# Editing a helical minibinder against a bacterial DpnI domain-containing protein

The starting design is an 85-residue minibinder that lays its third helix against a bacterial DpnI domain-containing protein.

Target: MNLHFNQNLAKNYKSPSQIIRVLSEDWVAKQSYCPNCDAEPLAEFTNNQPVADFYCANCNEQYELKSKQAKLSKIINDGAYDTMIERINSDNNPNFFFLTYSQEYSVNNFLVIPKHFFKPDMIVKRKPLSVTAKRAGWVGCNIDLRQVPESGKVFLV

Starting binder: MSRFEELERRFESLYDELDGGEVDDDEFPVILKKLEKILEEFKKAFEQFEKKNDEEFYEKYERKSNRFSFKLAKFKYLYERRIKR

Predicted starting complex, target first:
């Protein structure tokens, strides 16, 4: 298993968030496997992301990828609260990959948390933007991993 | 049959019993504990094997160990729900 991202894929991207998304998703697609059935490679959803980042073509389990530079923390910053709640409550709710990486774009940790450990109360709203702001009504969230026992964190790297 | 193949077969058989959904509340923790012991034996046998001796063998069984851990975590969660009623 190669622990280094393919940085050449980021040449045409300038946004830091797009860069890490492209690099980390490529790494998972090429280096990882389905932790439920051991099939490889994981498939990527095309053109849209209504449900998850990856799926296993053999067993149909879905996987959402969250990446963070440096160390895995107990509280993970994430995007839209409503989207995350819908994801967790869907019939096809995903398992979650967490990937941490270094400043040199190498993988530090890679783990999966089974979907059954994700409950709505783990998704904590951040204070909403002002109603007068152009982004009023959009609510960010944090993912609170403190409720997940160590047995629910399966380290793949 | 190797020890790894024997342990894997025992794990799969007991796992299928839990996954079938026909196990009552009294049997569930007993079978879960047996699965935990099999996984511990699998990991101990695997840890005695040095990666540099055969990297392909090491990676094959590391992935199987991770898969067993992933699948077992589901039932540990379900057991906690049953006892919290």
């Amino acid at each position: 298993m190669n622990l280094h991202f393919n940085q050449n894929l980021a040449k045409n991207y300038k946004s830091p968030s797009q860069i890490i998304r492209v690099l980390s998703e490529d790494w998972v697609a090429k280096q990882s496997y389905c932790p439920n059935c051991d099939a490889e490679p994981l498939a990527e959803f095309t053109n849209n992301q209504p449900v998850a980042d990856f799926y296993c073509a053999n067993c149909n389990e879905q996987y959402e990828l969250k990446s963070k530079q440096a160390k895995l923390s107990k509280i993970i910053n994430d995007g839209a609260y409503d989207t995350m709640i819908e994801r967790i409550n869907s019939d096809n709710n995903p398992n979650f990959f967490f990937l941490t990486y270094s400043q040199e774009y190498s993988v530090n940790n890679f783990l999966v948390i089974p979907k059954h450990f994700f409950k709505p109360d783990m998704i904590v709203k951040r204070k909403p933007l002002s109603v007068t702001a152009k982004r009023a009504g959009w609510v960010g969230c944090n993912i609170d991993l403190r409720q997940v026992p160590e047995s629910g964190k399966v380290f793949l790297v | 049959m190797s020890r790894f193949e024997e342990l894997e077969r025992r794990f799969e058989s007991l796992y299928d019993e839990l996954d079938g959904g026909e196990v009552d509340d009294d049997e569930f923790p007993v079978i879960l504990k047996k699965l935990e012991k099999i996984l511990e034996e699998f990991k101990k046998a695997f840890e005695q094997f040095e990666k540099k001796n055969d990297e392909e063998f090491y990676e094959k069984y590391e992935r199987k160990s991770n898969r067993f851990s992933f699948k077992l975590a589901k039932f540990k969660y379900l057991y906690e729900r049953r006892i919290k009623r």

Binder F70 sits mid-interface, against target P35, N36, N95, V112 and P114. To one side, binder R63, N66 and R67 meet the target's Y33 to E40 loop. To the other, binder A73, K74 and Y77 cover target H116 and F117. All structures and binding outcomes here are computed, not measured.

## R63->Y and K74->M

For binding, this pair is predicted to be detrimental. Binder Y63 still rests on target Y33 but gives up arginine's salt bridges to D38 and E40, although binder R67 picks up D38. M74 contacts target H116 as lysine did. Either edit could be responsible.

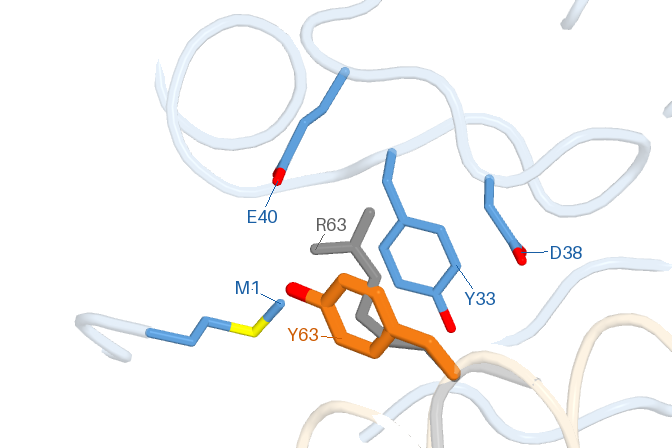
R63->Y near target Y33, D38 and E40, with the old side chain gray, the new one orange and target residues blue. Each close-up shows one of several predicted models, with close polar atoms joined by dashes; the discussion ignores those that don't recur across predictions.

## N66->H and K71->N

Predicted affinity is maintained. Binder H66 keeps the hydrogen bond to target Y33 and adds one to the F155 backbone, while N71 bonds to the target's N36 backbone. The extra bonds bring no clear gain, and the starting design remains the current lead.

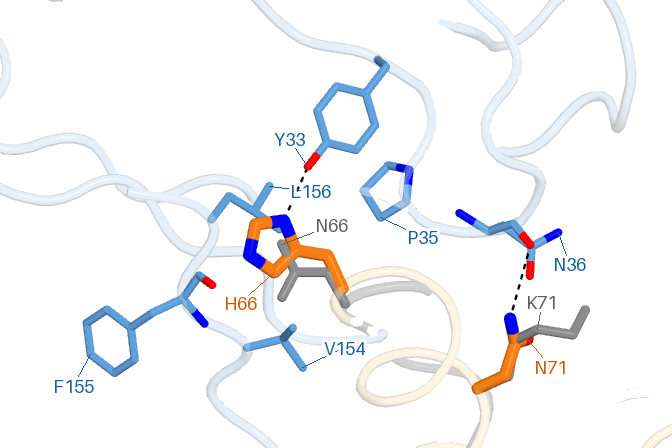
N66->H and K71->N with target Y33, N36, F155 and L156.

## R63->A and K71->H

The predicted affinity class is improved, making this variant the current lead. Binder A63 retains only its contact with target Y33, and R67 takes over the salt bridge to D38. Where lysine grazed target N36, H71 lies against it and hydrogen-bonds to its backbone. That closer fit may help, but neither edit is tested alone.

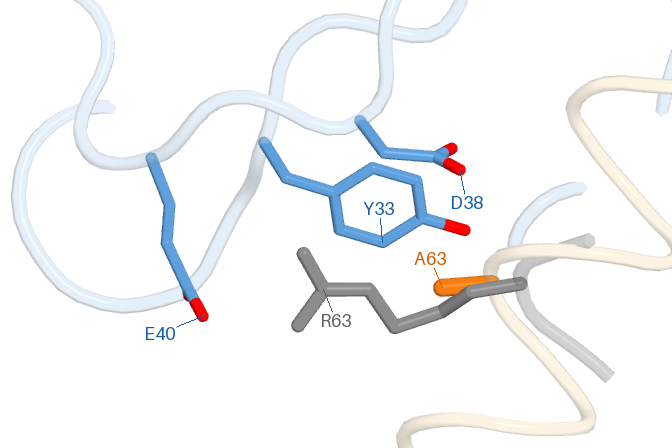
R63->A beside target Y33, D38 and E40.

## S69->Y and H71->L

Adding these edits should make binding weaker. Binder Y69 finds no partner beyond target V154, which serine already touched. L71 cannot hydrogen-bond through its side chain and hardly reaches target N36, and binder R67 loses its D38 salt bridge. Those polar losses are a plausible cause.

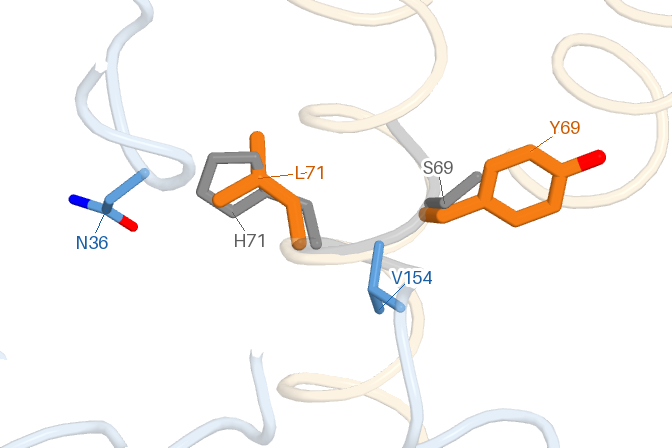
S69->Y and H71->L with target V154 and N36.

## F70->M and R81->Q

With this pair, the modelled association seems to deteriorate. Binder M70 touches the same target residues as phenylalanine. Q81 removes a positive charge near target K119, but any relief fails to rescue the variant.

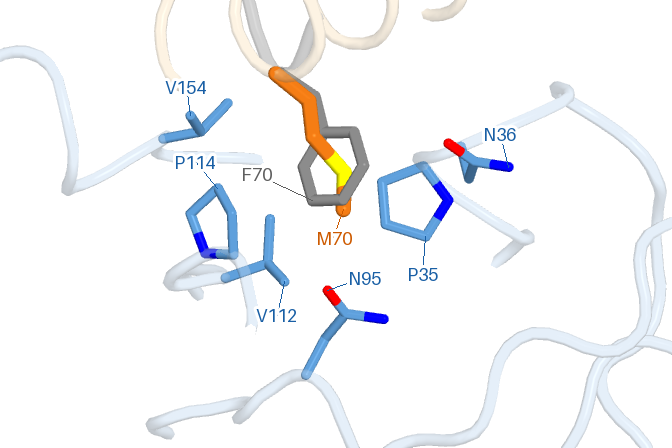
F70->M among target P35, N36, N95, V112 and P114.

## E62->L

This edit is predicted to be neutral. Both side chains only brush target Y33 and L156, so leucine probably buries little extra surface.

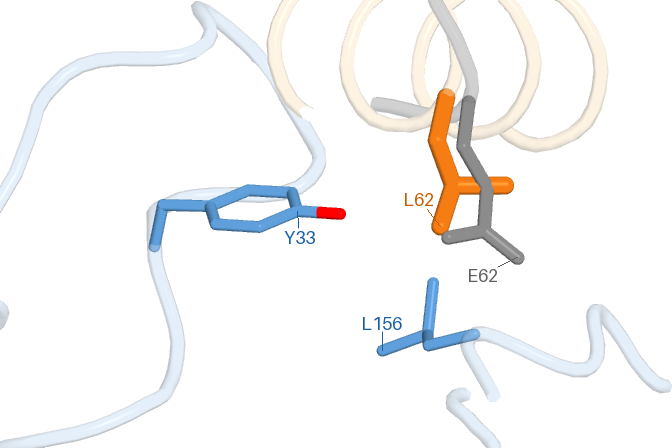
E62->L near target Y33 and L156.

## E55->N, E59->I, N66->D and F70->W

Predicted affinity decreases sharply. The model cannot place this binder reliably, so its contacts are unknown. Tryptophan might crowd the central site, and isoleucine cannot reproduce binder E59's hydrogen bond to the target's M1 backbone, but no single edit can be blamed.

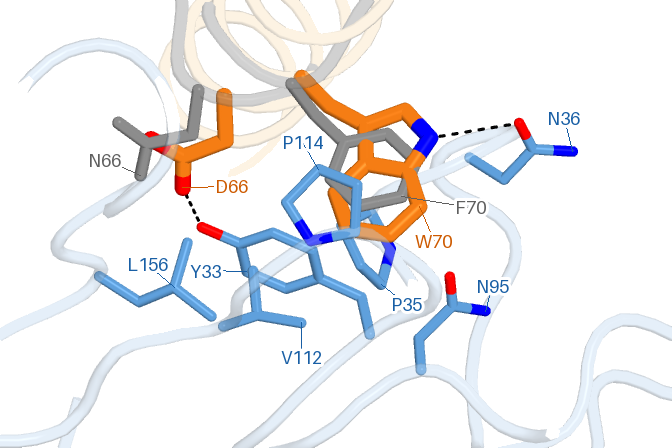
F70->W and N66->D with target Y33, P35, V112, P114 and L156.

## E59->V and N66->S

The affinity class is predicted to be compromised. Binder V59 loses the bond to target M1. The shorter S66 still bonds to target Y33 but no longer reaches L156, suggesting that the pair leaves this end of the interface underfilled.

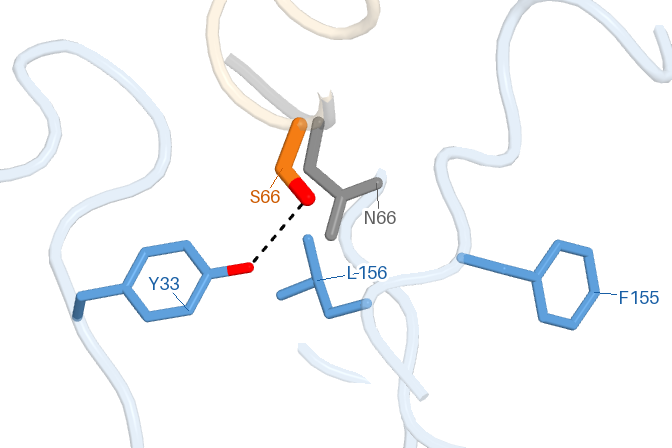
N66->S beside target Y33, F155 and L156.

## F70->M

Adding this edit alone should weaken binding. The target partners are unchanged, so they do not explain the loss. A flat, rigid ring probably fits between target P35, V112 and P114 better than a flexible methionine does.

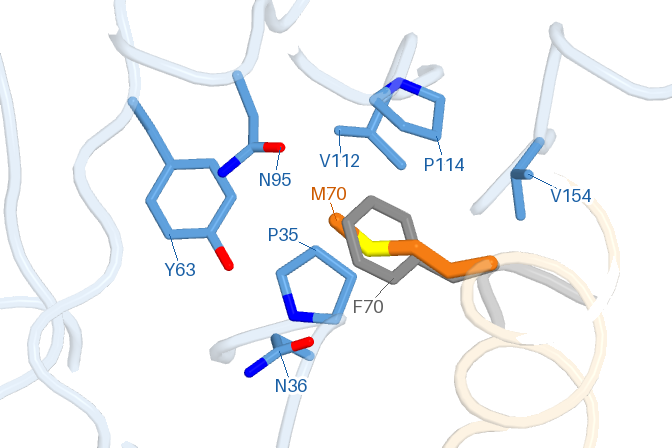
F70->M with target P35, N36, V112, P114 and V154.

## F49->Y

With this edit, the modelled association seems to hold. The position lies in a binder loop, where neither ring makes lasting contact with the target.

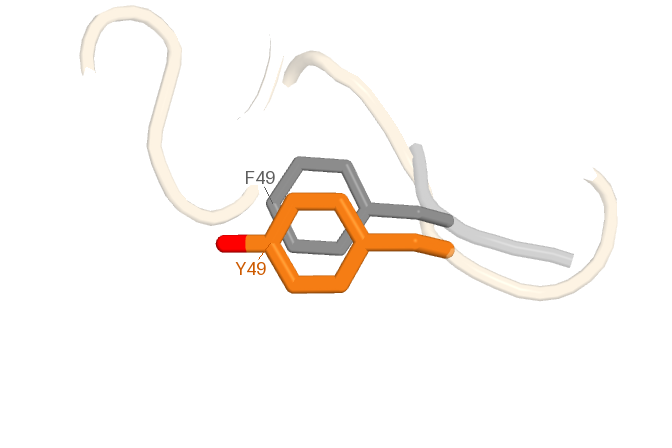
F49->Y, with no target residue near enough to draw.

## A73->L

This edit is predicted to be strongly detrimental. Alanine touched target F117, and leucine also reaches P114, S151 and G152. However, binder Y77 loses contact with target F117 and K119. The extra bulk probably wedges into a tight space and displaces its neighbour.

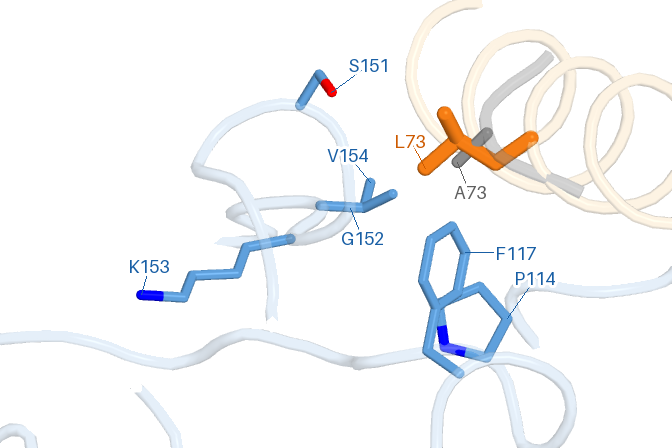
A73->L among target P114, F117, S151 and G152.

## N66->W

Predicted affinity increases greatly, and this variant becomes the current lead. Binder W66 gives up asparagine's bond to target Y33, but spreads over M1, S32, Y33, F110 and L156 and bonds to the L156 backbone. The large ring appears to fill a hydrophobic patch that asparagine left mostly uncovered. Binder E62 now bonds to target Y33, while E59 sits near the like-charged target E40.

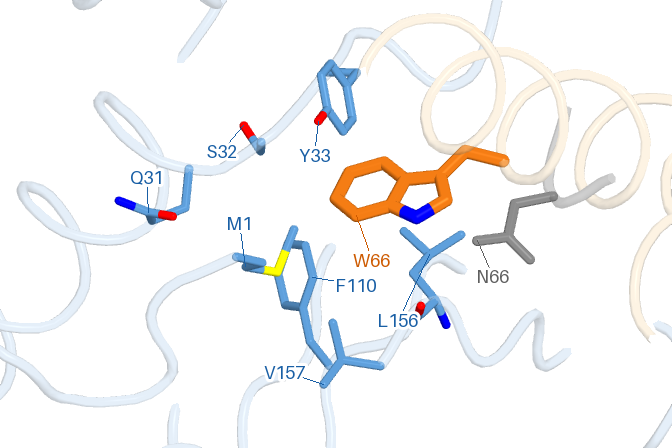
N66->W with target M1, S32, Y33, F110 and L156.

## W66->H and R81->D

The predicted affinity class is compromised. Binder H66 contacts target Y33 and L156 but leaves F110, and binder E62 loses its hold on Y33. D81 only skims target K119, so its opposite charge seems to offer little compensation.

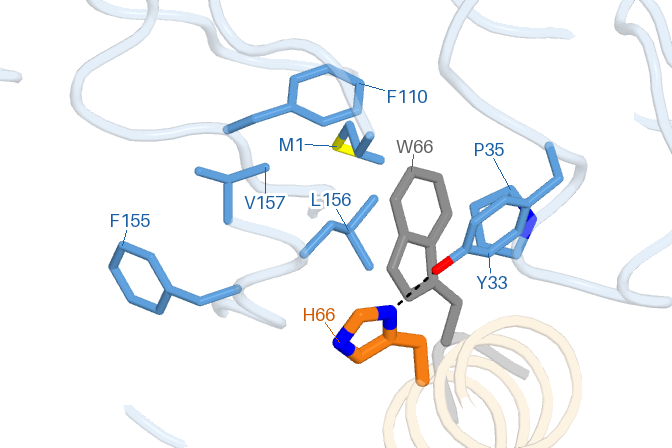
W66->H near target Y33, F110 and L156.

## E59->Q, W66->I, R67->I and Y77->Q

Adding these edits should make binding much weaker. The binder docks differently: I66 moves to target P114 and H116, I67 to F117, S151 and G152, and Q77 to Y33 and D38, while Q59 has no lasting partner. Removing aromatic anchors and a salt bridge together probably undoes the original fit.

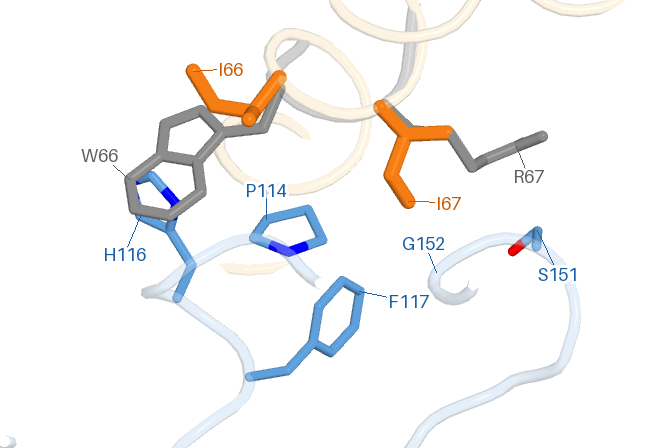
W66->I and R67->I near target P114, H116, F117 and S151, with the earlier binder overlaid on this variant's pose.

## W66->H and L78->I

The modelled association seems to deteriorate. Binder position 78 stays clear of the target with either residue, while H66 again covers less than tryptophan, making it the likelier cause.

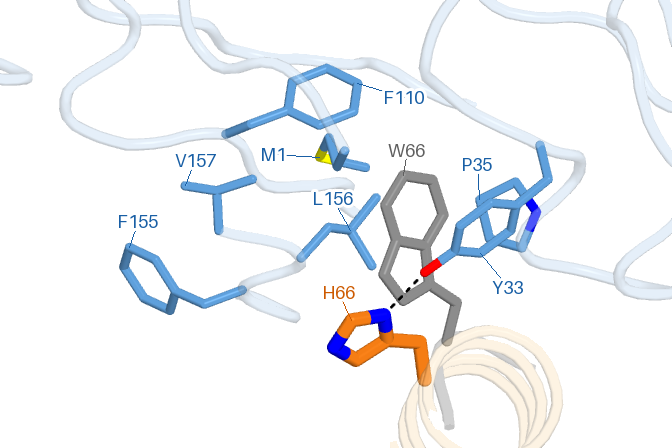
W66->H with target M1, Y33, F110 and L156.

## W66->H and R67->K

This pair is predicted to be detrimental. Binder K67 preserves arginine's contacts with target N36, C37 and D38, including the salt bridge. The shared edit in these last three histidine variants points to the smaller ring at binder position 66.

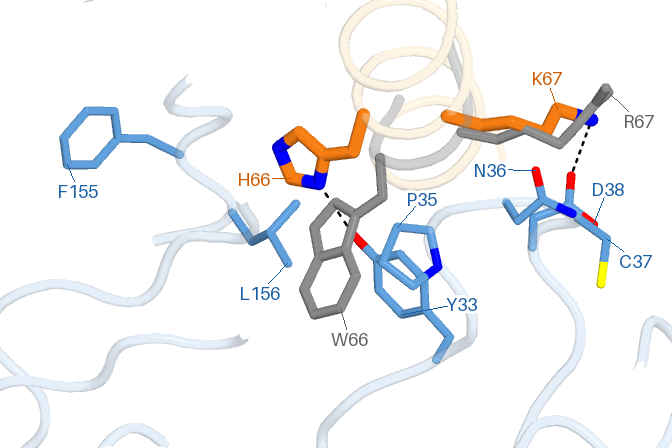
W66->H and R67->K with target Y33, N36, D38 and L156.

## F57->K, E59->R, L72->V and K76->Q

Predicted affinity increases, and all four edits enter the current lead. Binder R59 stays on target Y33 and replaces a repulsion from E40 with a salt bridge. Binder W66 shifts from target M1 and S32 toward P35 and F97. K57 and V72 lie off the interface, and Q76 only grazes target S151. The charge reversal is the likeliest contributor, though it is not isolated.

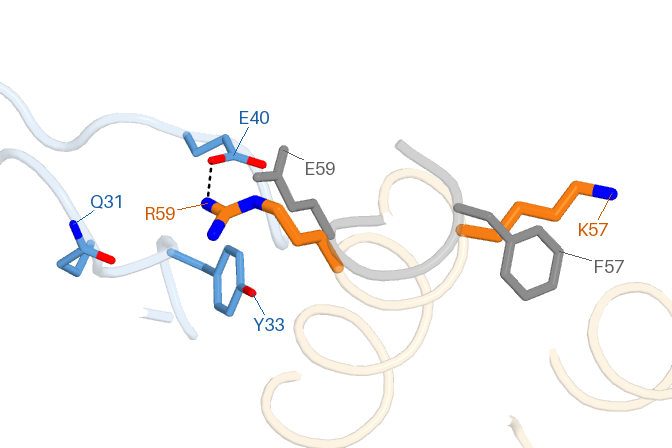
E59->R and F57->K with target Q31, Y33 and E40.

## R59->H

The predicted affinity class is unaltered, so R59 stays. Binder H59 hydrogen-bonds to target Y33 and has no salt bridge to E40. Avoiding a negative charge here may matter more than supplying a positive one.

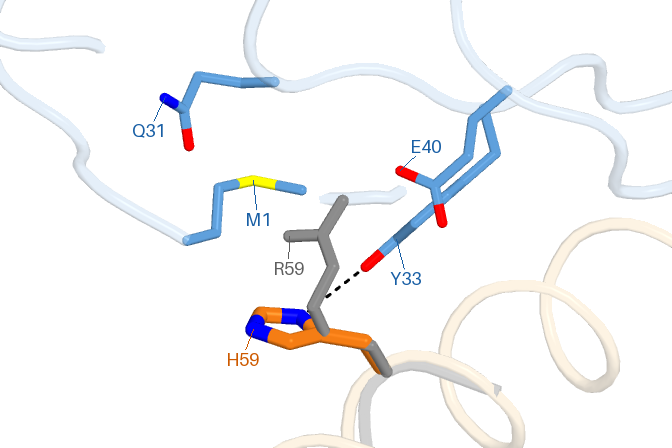
R59->H beside target Y33 and E40.

## The final design and the target's preferences

The best design carries F57->K, E59->R, R63->A, N66->W, K71->H, L72->V and K76->Q. It has a confidently modelled interface and is predicted to bind far better than the start.

Final binder: MSRFEELERRFESLYDELDGGEVDDDEFPVILKKLEKILEEFKKAFEQFEKKNDEEKYRKYEAKSWRFSFHVAKFQYLYERRIKR

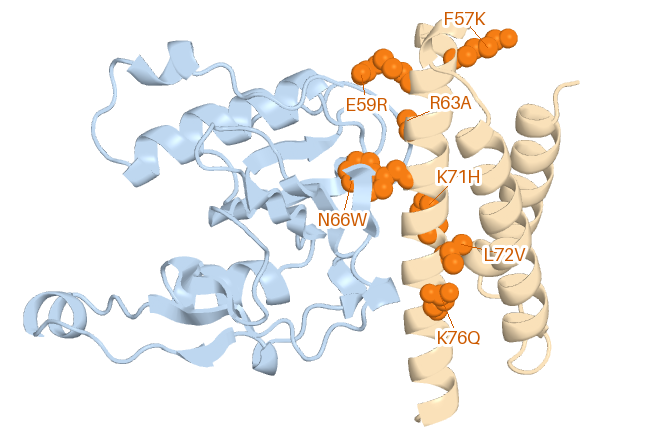
The final complex, with the target pale blue, the binder pale orange and side chains that differ from the start as orange spheres.

The predictions favor two aromatic anchors on the binder's third helix. Tryptophan at 66 gives the largest gain, ultimately covering target Y33, P35, F97, F110, V112, V154 and L156. Phenylalanine at 70 suits the neighbouring site around target P35, V112 and P114. Further along, a small residue at binder 73 appears to let Y77 rest on target H116 and F117.

The target's acidic loop appears to suit a polar, positively charged rim. Binder R67 and K64 pair with target D38, R59 pairs with E40, and H71 hydrogen-bonds to N36. Histidine serves about as well at 59, and alanine suffices at 63.

The predictions argue against bulk at binder 73, methionine at 70 and shrinking W66. More tentatively, because they were changed only alongside other edits, they disfavor an acid at 59 and leucine at 71. Touching more target residues is not enough: a larger side chain seems to pay only where the target has room for it.